# Reshaping an antibody Fv against a PIN-family toxin

Let's begin with the starting design, an antibody Fv that sat across a largely helical patch of a putative PIN-family toxin-antitoxin system toxin from Sutterella.

The target sequence: MISPRLHAAAAELASRTIPGEGFQTPHIVLDTHIVMECFFWKDGKAMPLKAAIESGRIRLAASRDAFLELAGVLSRPQFGLSEEAVEAILRHTAQFSDFASPELLESAAEGISVRCRDPEDQKFLTLAGAAKARALVTRDRLLFKATKKMRRAGIEPASPESLPEILPDLFGG

The starting Fv: VH: EVQLQQSGVELVRAGSSVKMSCKASGYTFTNYILNWVKQRPGQGLEWIGYNFIEYDVTTYNEKFKGKTTLTVDKSSNTAYMQLRSLTSEDSAVYFCARSSVEPYGVITDYWGQGTTLTVSS VL: DIQMTQIPSSLSASLGDRVSISCRASQDIDDFLNWYQQKPDGTIKLLIYFADNLHSGVPSRFSGSGSGTDYSLTISNLEQEDIATYFCQQSGRFPLTFGGGTKLEIK

Predicted starting complex, target first:
Amino acid sequence: MISPRLHAAAAELASRTIPGEGFQTPHIVLDTHIVMECFFWKDGKAMPLKAAIESGRIRLAASRDAFLELAGVLSRPQFGLSEEAVEAILRHTAQFSDFASPELLESAAEGISVRCRDPEDQKFLTLAGAAKARALVTRDRLLFKATKKMRRAGIEPASPESLPEILPDLFGG
Amino acid sequence: EVQLQQSGVELVRAGSSVKMSCKASGYTFTNYILNWVKQRPGQGLEWIGYNFIEYDVTTYNEKFKGKTTLTVDKSSNTAYMQLRSLTSEDSAVYFCARSSVEPYGVITDYWGQGTTLTVSS
Amino acid sequence: DIQMTQIPSSLSASLGDRVSISCRASQDIDDFLNWYQQKPDGTIKLLIYFADNLHSGVPSRFSGSGSGTDYSLTISNLEQEDIATYFCQQSGRFPLTFGGGTKLEIK
Repeated sequence: MISPRLHAAAAELASRTIPGEGFQTPHIVLDTHIVMECFFWKDGKAMPLKAAIESGRIRLAASRDAFLELAGVLSRPQFGLSEEAVEAILRHTAQFSDFASPELLESAAEGISVRCRDPEDQKFLTLAGAAKARALVTRDRLLFKATKKMRRAGIEPASPESLPEILPDLFGG
Repeated sequence: EVQLQQSGVELVRAGSSVKMSCKASGYTFTNYILNWVKQRPGQGLEWIGYNFIEYDVTTYNEKFKGKTTLTVDKSSNTAYMQLRSLTSEDSAVYFCARSSVEPYGVITDYWGQGTTLTVSS
Repeated sequence: DIQMTQIPSSLSASLGDRVSISCRASQDIDDFLNWYQQKPDGTIKLLIYFADNLHSGVPSRFSGSGSGTDYSLTISNLEQEDIATYFCQQSGRFPLTFGGGTKLEIK
């Protein structure tokens, strides 16, 4: 359970939403684990993705629920982070993110045909549909087993290391 | 190679302040957390606090708030610890230590050689 | 704060012996426990992280075990270079806390 301070920070960061047509630049969705790889752990395989995000070539699509999950994971005791540190990482991630409105997310949830086995991951599928994201970046094997179904729903699954090969235009190359 | 080079032995009078340094080399300074740890003679270790350098956050053990100030200079890859209002209880060896952030948690994998502080009355 | 109780505070053993050092946390720390070696010259290095993972370059005669609140460090086939003080440290609850140390001597 995250503190009231972190809950309020996530809500504040997520309050400035954009409508569906505002998602015109290239957007991707990261599941929480991939956010951790880019902005928390030193994962060398995610460093090209981190660089592309920080340069502005790729924007993140985000939602309030995704940021609440991120705050919760960062608040796990084994990381030893103060609330100030967790908030700083949330704000850093948010500066590269565009937030989908609750109305857009509700509409996308009603229209999406793909369901993942883990209900906590469904919010990322819904977000990818809402933002018309170029990819959903993940390491979840179950999502990759459903690649054909995801592609029929307009969602391209990728890992950090496969994304430059799948969408090379997003990596300048 | 990874190196944390700490400043030299300090002999200071009670009531004064001291500032010691920890210069990092052989790795990307901003990618790691830098901790400070106190060891009194014949005793265990006490964690003082850390700088989460990438995000400019400083966190203190509650026991050391008011006693210590932890700062960093990113341009020189150097961390500093200032101790104020010194008493004999502050006589100790002080270590800086870096921590990597891993899925298994925060892992302190390399330590400086320590700075010995002696406070005289 | 989580209190770490380390037993024994000192021990004496012979070359080739197998010794164990106990570390008990005042609360469950979910295996987030590290072991450090401090040589007589004062230098400190990491031996084991996450209860039982051997850090790179550490001899295989060192091993960690335990879970919950009770952990141990085992050194088999003691060598002269193992003369040191050993510390456990929990990283599962803020603030980080250390055991009182175990001074190992070879008789």

Numbering runs sequentially along each chain. Every structure here was computed, and every verdict on binding is a prediction from a modelled interface, not a measurement.

The heavy chain's CDR-H2 lay against target F40, L81, A85 and I89, with heavy E54 reaching target K50. CDR-H1 touched target K42, CDR-H3 met F40, W41, Q78 and F79, and the light chain rested on Q78 and G80. Each new design was built on the best so far, which I'll call the incumbent.

## Heavy Y32F and Y55R

Heavy Y32F with Y55R was predicted to destabilize the complex severely. Heavy Y32 had rested on target K42, while heavy Y55 had hydrogen-bonded to the backbone of target F39 and lain against A88, I89 and H92. Arginine may have suited that largely nonpolar surface poorly, but the variant could not be placed reliably, and neither swap was tested alone.

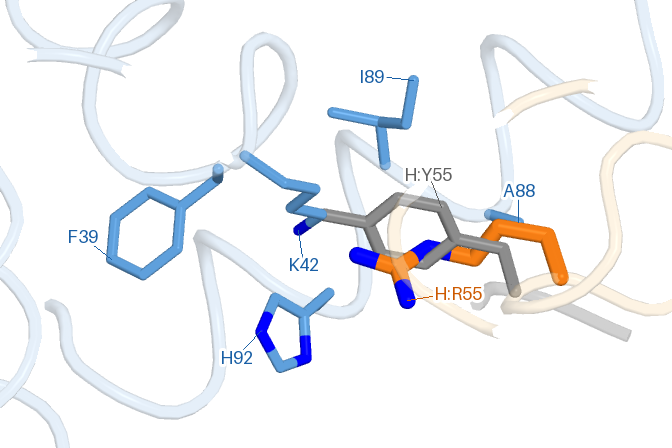
Heavy Y55R near target F39, A88, I89 and H92, with the old side chain gray, the new one orange and target residues blue. Dashes in these pictures mark polar contacts in a single prediction; the text goes by what most predictions agree on, which may be fewer bonds.

## Light S91Y and G92A

Given light S91Y and G92A, the design was expected to surpass the incumbent in binding. Both CDR-L3 residues had only grazed target P77 and Q78. The new tyrosine settled against P77, as aromatic rings often do with proline, while the alanine stayed peripheral. Heavy Y50 also gained a hydrogen bond to the backbone of target S82, though heavy E54 lost its salt bridge to K50. Both swaps were carried forward.

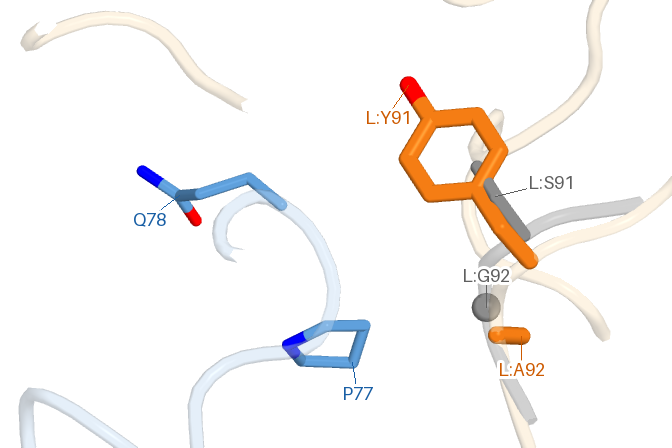
Light S91Y and G92A beside target P77 and Q78, with the old binder laid onto the new pose.

## Heavy Y50H, Y55Q and T59Q, light Y91I

With heavy Y50H, Y55Q and T59Q and light Y91I installed, the model predicted a far inferior binder. The original residues had hydrogen-bonded to target F39, G80 and S82 and covered P77 and the helix around I89. No trustworthy pose emerged, so I can only suggest that removing so many tyrosines cost too much anchoring.

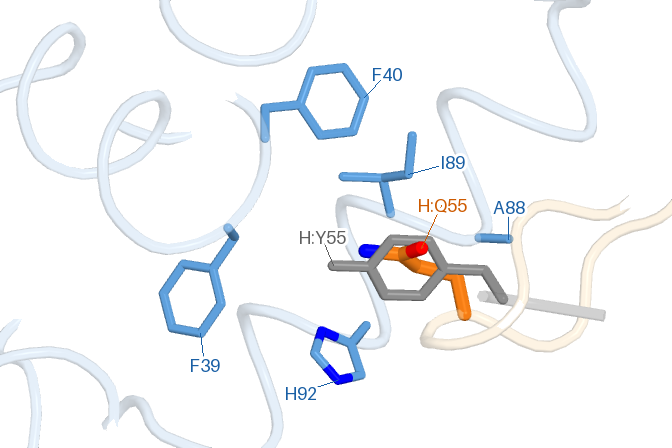
Heavy Y55Q beside target F39, F40, A88, I89 and H92.

## Heavy Y55L, V57K and V101R, light A92Y

Following heavy Y55L, V57K and V101R and light A92Y, predicted affinity fell sharply below the incumbent's. Leucine lacked the hydroxyl of heavy Y55, and long cations replaced valines that had fitted against target E84 and A85, and F40 and W41. Light A92 had hardly touched the target. Lost packing was a plausible cause, but the pose was too uncertain to tell.

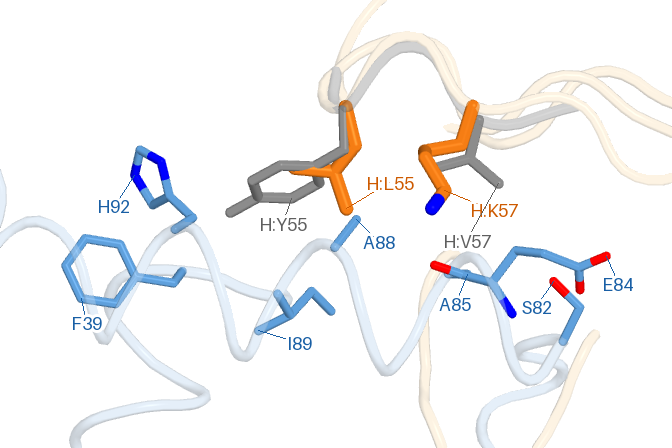
Heavy Y55L and V57K near target F39, E84, A85 and I89, with the variant laid onto the earlier design's pose.

## Light F32L and F94W

Per the model, light F32L with F94W probably left affinity about the same. The leucine kept target Q78 but let go of P77. The tryptophan merely brushed G80, where phenylalanine had covered G80, L81 and S82. A larger ring bought no extra contact, and the incumbent stayed.

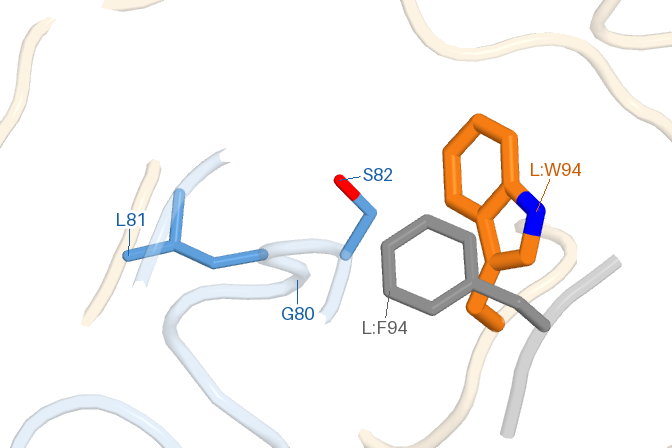
Light F94W beside target G80, L81 and S82.

## Heavy V101S and Y104R

Heavy V101S with Y104R appeared, in the model, to improve binding. Valine had leaned on target F40 and W41; serine touched F40 and F79 and hydrogen-bonded to the backbone of Q78, which heavy V106 stopped doing. Heavy 104 only skimmed Q78 before and after, and heavy E54 regained K50. The loop may have settled more favorably, though neither swap could take sole credit. This became the incumbent.

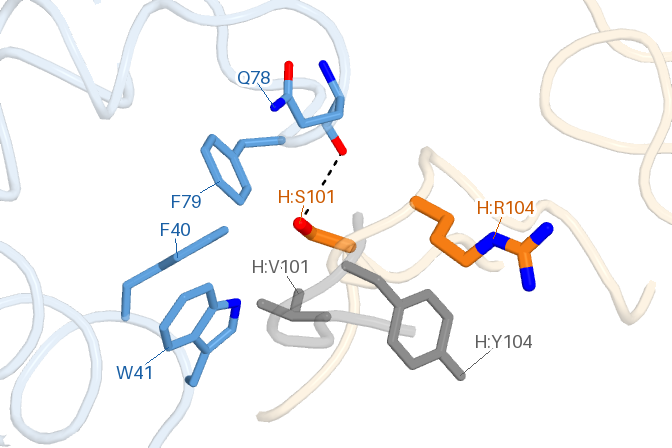
Heavy V101S and Y104R near target F40, W41, Q78 and F79.

## Heavy N31D and E102T

Heavy N31D with E102T left the complex's predicted stability essentially unchanged. Aspartate turned a glancing contact with target K42 into a salt bridge, while heavy 102 stayed at the fringe of Q78. Exposed charge pairs often gain little over contact with water, which may have been the case here. The pair was set aside.

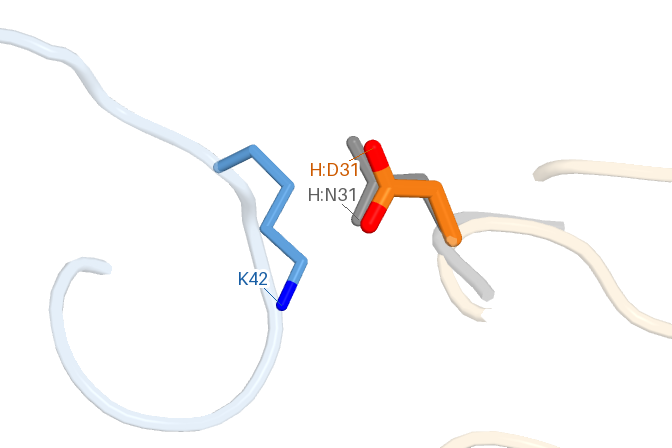
Heavy N31D beside target K42.

## Heavy N31D, F52L and E102T, light Y91S

Given heavy N31D, F52L and E102T and light Y91S, the design was expected to outbind the incumbent. Heavy L52 kept only target A85, giving up L81 and I89, and light S91 released P77. Meanwhile heavy D31 rested on target K42, heavy S101 reached W41, and the backbone of heavy T102 hydrogen-bonded to W41.

Remember that N31D and E102T had been neutral on their own. The gain therefore seemed to need one or both of the smaller side chains, perhaps because they let the Fv reseat. All four swaps were kept.

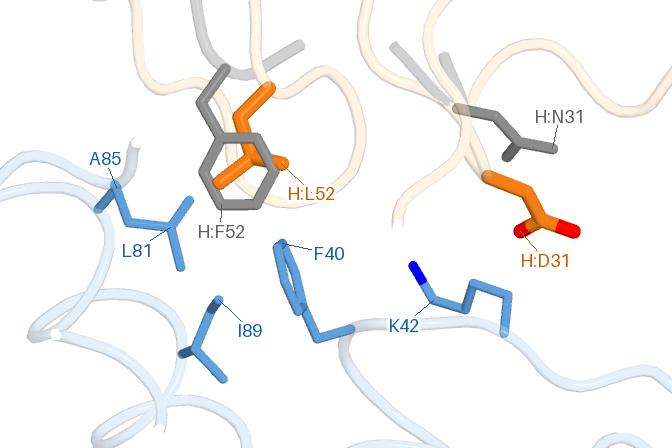
Heavy F52L and N31D near target F40, K42, L81, A85 and I89.

## Heavy E54R, S101D and G105L, light R93Y

With heavy E54R, S101D and G105L and light R93Y in place, the predicted binder was much weaker. Heavy E54 had bridged to target K42 and K50, despite lying near the target's own E54. Arginine reached the backbone of F40 but put positive charge beside K42. Heavy D101 paired with K42 instead of lying against F40 and W41, heavy L105 met Q78, and light 93 lost P77. The charge reversal was a likely contributor, and the incumbent stood.

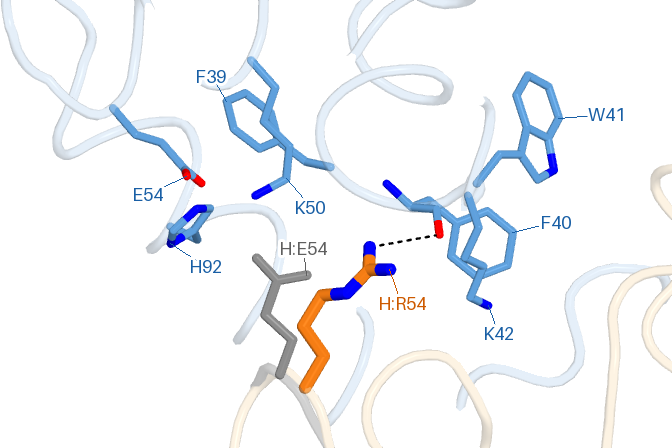
Heavy E54R near target F40, K42, K50 and E54.

## Heavy D31N, S101T, T102R and P103R

Following heavy D31N, S101T, T102R and P103R, computed affinity roughly held at the incumbent's level. Heavy 31 still touched target K42, and all the altered CDR-H3 positions kept W41, with T101 adding a hydrogen bond to the backbone of F40. Heavy 102 bonded through its own backbone, which probably explained its tolerance of arginine. Nothing was carried forward.

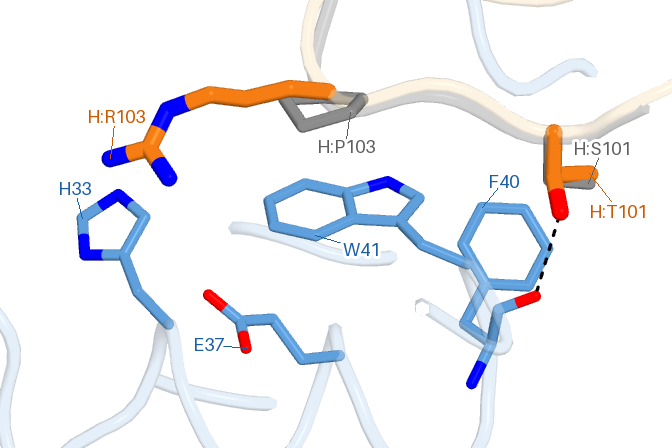
Heavy S101T and P103R near target H33, E37, F40 and W41.

## Heavy L52A and E54D

Per the model, heavy L52A with E54D probably lowered affinity a great deal. Alanine no longer held target A85, and the shorter aspartate kept K42 but lost K50. Heavy T102 also lost its bond to W41. Both side chains seemed too short for their partners, though their effects could not be separated.

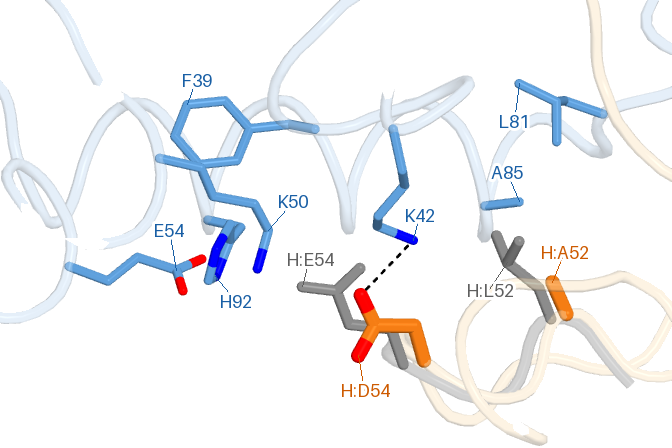
Heavy E54D and L52A near target K42, K50, L81 and A85.

## Heavy T102L and light A92Y

Heavy T102L with light A92Y appeared to make little difference to predicted binding. Once again heavy 102 kept its backbone bond to target W41. Light 92 lost its backbone bond to Q78, while heavy Y50 and T59 picked up S82, perhaps in compensation. The incumbent remained.

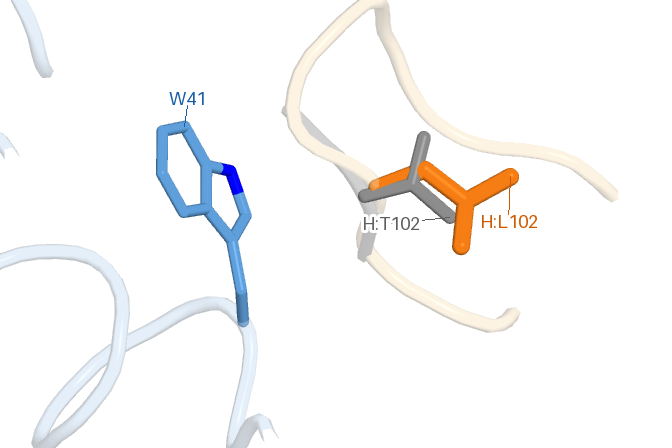
Heavy T102L beside target W41.

## Heavy D31N, T59R and S101L, light A92G

Heavy D31N, T59R and S101L with light A92G left the modelled complex about as stable as before. Heavy R59 reached the backbone of target G80 and lay along S82, but heavy T102 lost its bond to W41. Heavy N31, heavy L101 and light G92 preserved their predecessors' contacts. It looked like an even trade, and was not adopted.

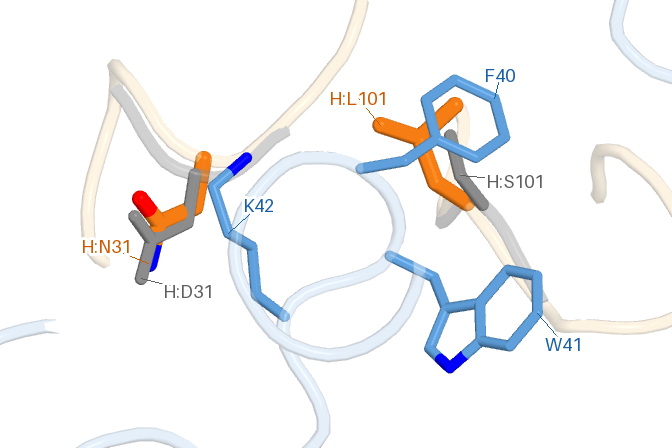
Heavy S101L and D31N near target F40, W41 and K42.

## Heavy D31T and G105Y

Given heavy D31T and G105Y, the design was expected to fall far short of the incumbent in binding. Threonine still touched target K42, and tyrosine only grazed F79, much as glycine had. The contacts did not explain the drop. Possibly CDR-H3 needed glycine's backbone freedom at heavy 105.

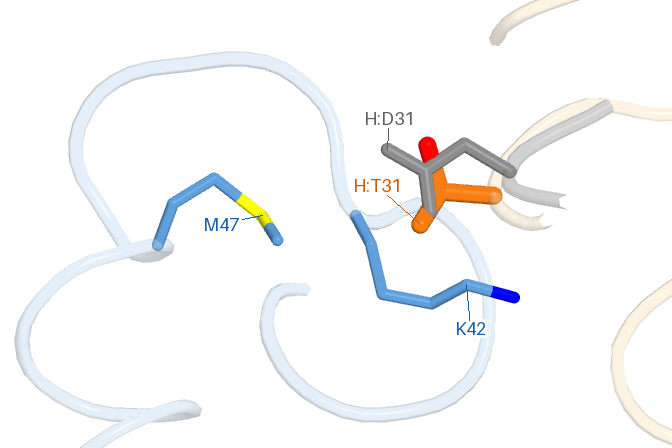
Heavy D31T near target K42 and M47.

## What the target wanted

The best design overall came from the eighth round and was predicted to bind far better than the start. It carried heavy N31D, F52L, V101S, E102T and Y104R, plus light G92A.

Its sequence: VH: EVQLQQSGVELVRAGSSVKMSCKASGYTFTDYILNWVKQRPGQGLEWIGYNLIEYDVTTYNEKFKGKTTLTVDKSSNTAYMQLRSLTSEDSAVYFCARSSSTPRGVITDYWGQGTTLTVSS VL: DIQMTQIPSSLSASLGDRVSISCRASQDIDDFLNWYQQKPDGTIKLLIYFADNLHSGVPSRFSGSGSGTDYSLTISNLEQEDIATYFCQQSARFPLTFGGGTKLEIK

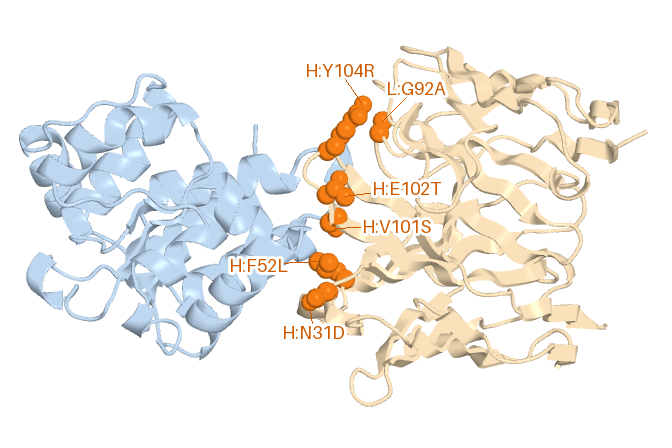
The final complex, with the target pale blue, the binder pale orange and side chains that differ from the start as orange spheres.

Since swaps always came in groups, take these lessons as inferences. In CDR-H2, the predictions favored tyrosine at heavy 55, against target F39, I89 and H92, and glutamate at heavy 54, long enough to reach both K42 and K50. They favored a medium hydrophobic side chain at heavy 52, alongside V57 on the target helix and Y50 at target G80.

Against target F40 and W41, heavy 101 accepted uncharged residues from serine to leucine, while heavy 102 relied on its backbone and took varied side chains. Light F32, A92, R93 and F94 lined target P77, Q78 and G80, where added bulk brought no lasting advantage.

The predictions argued against replacing heavy Y55, shortening or reversing heavy E54, shrinking heavy 52 to alanine, charging heavy 101, or enlarging heavy G105. Above all, they favored keeping CDR-H2's aromatic anchor and its reach to the target's lysines, with a compact CDR-H3 beside them.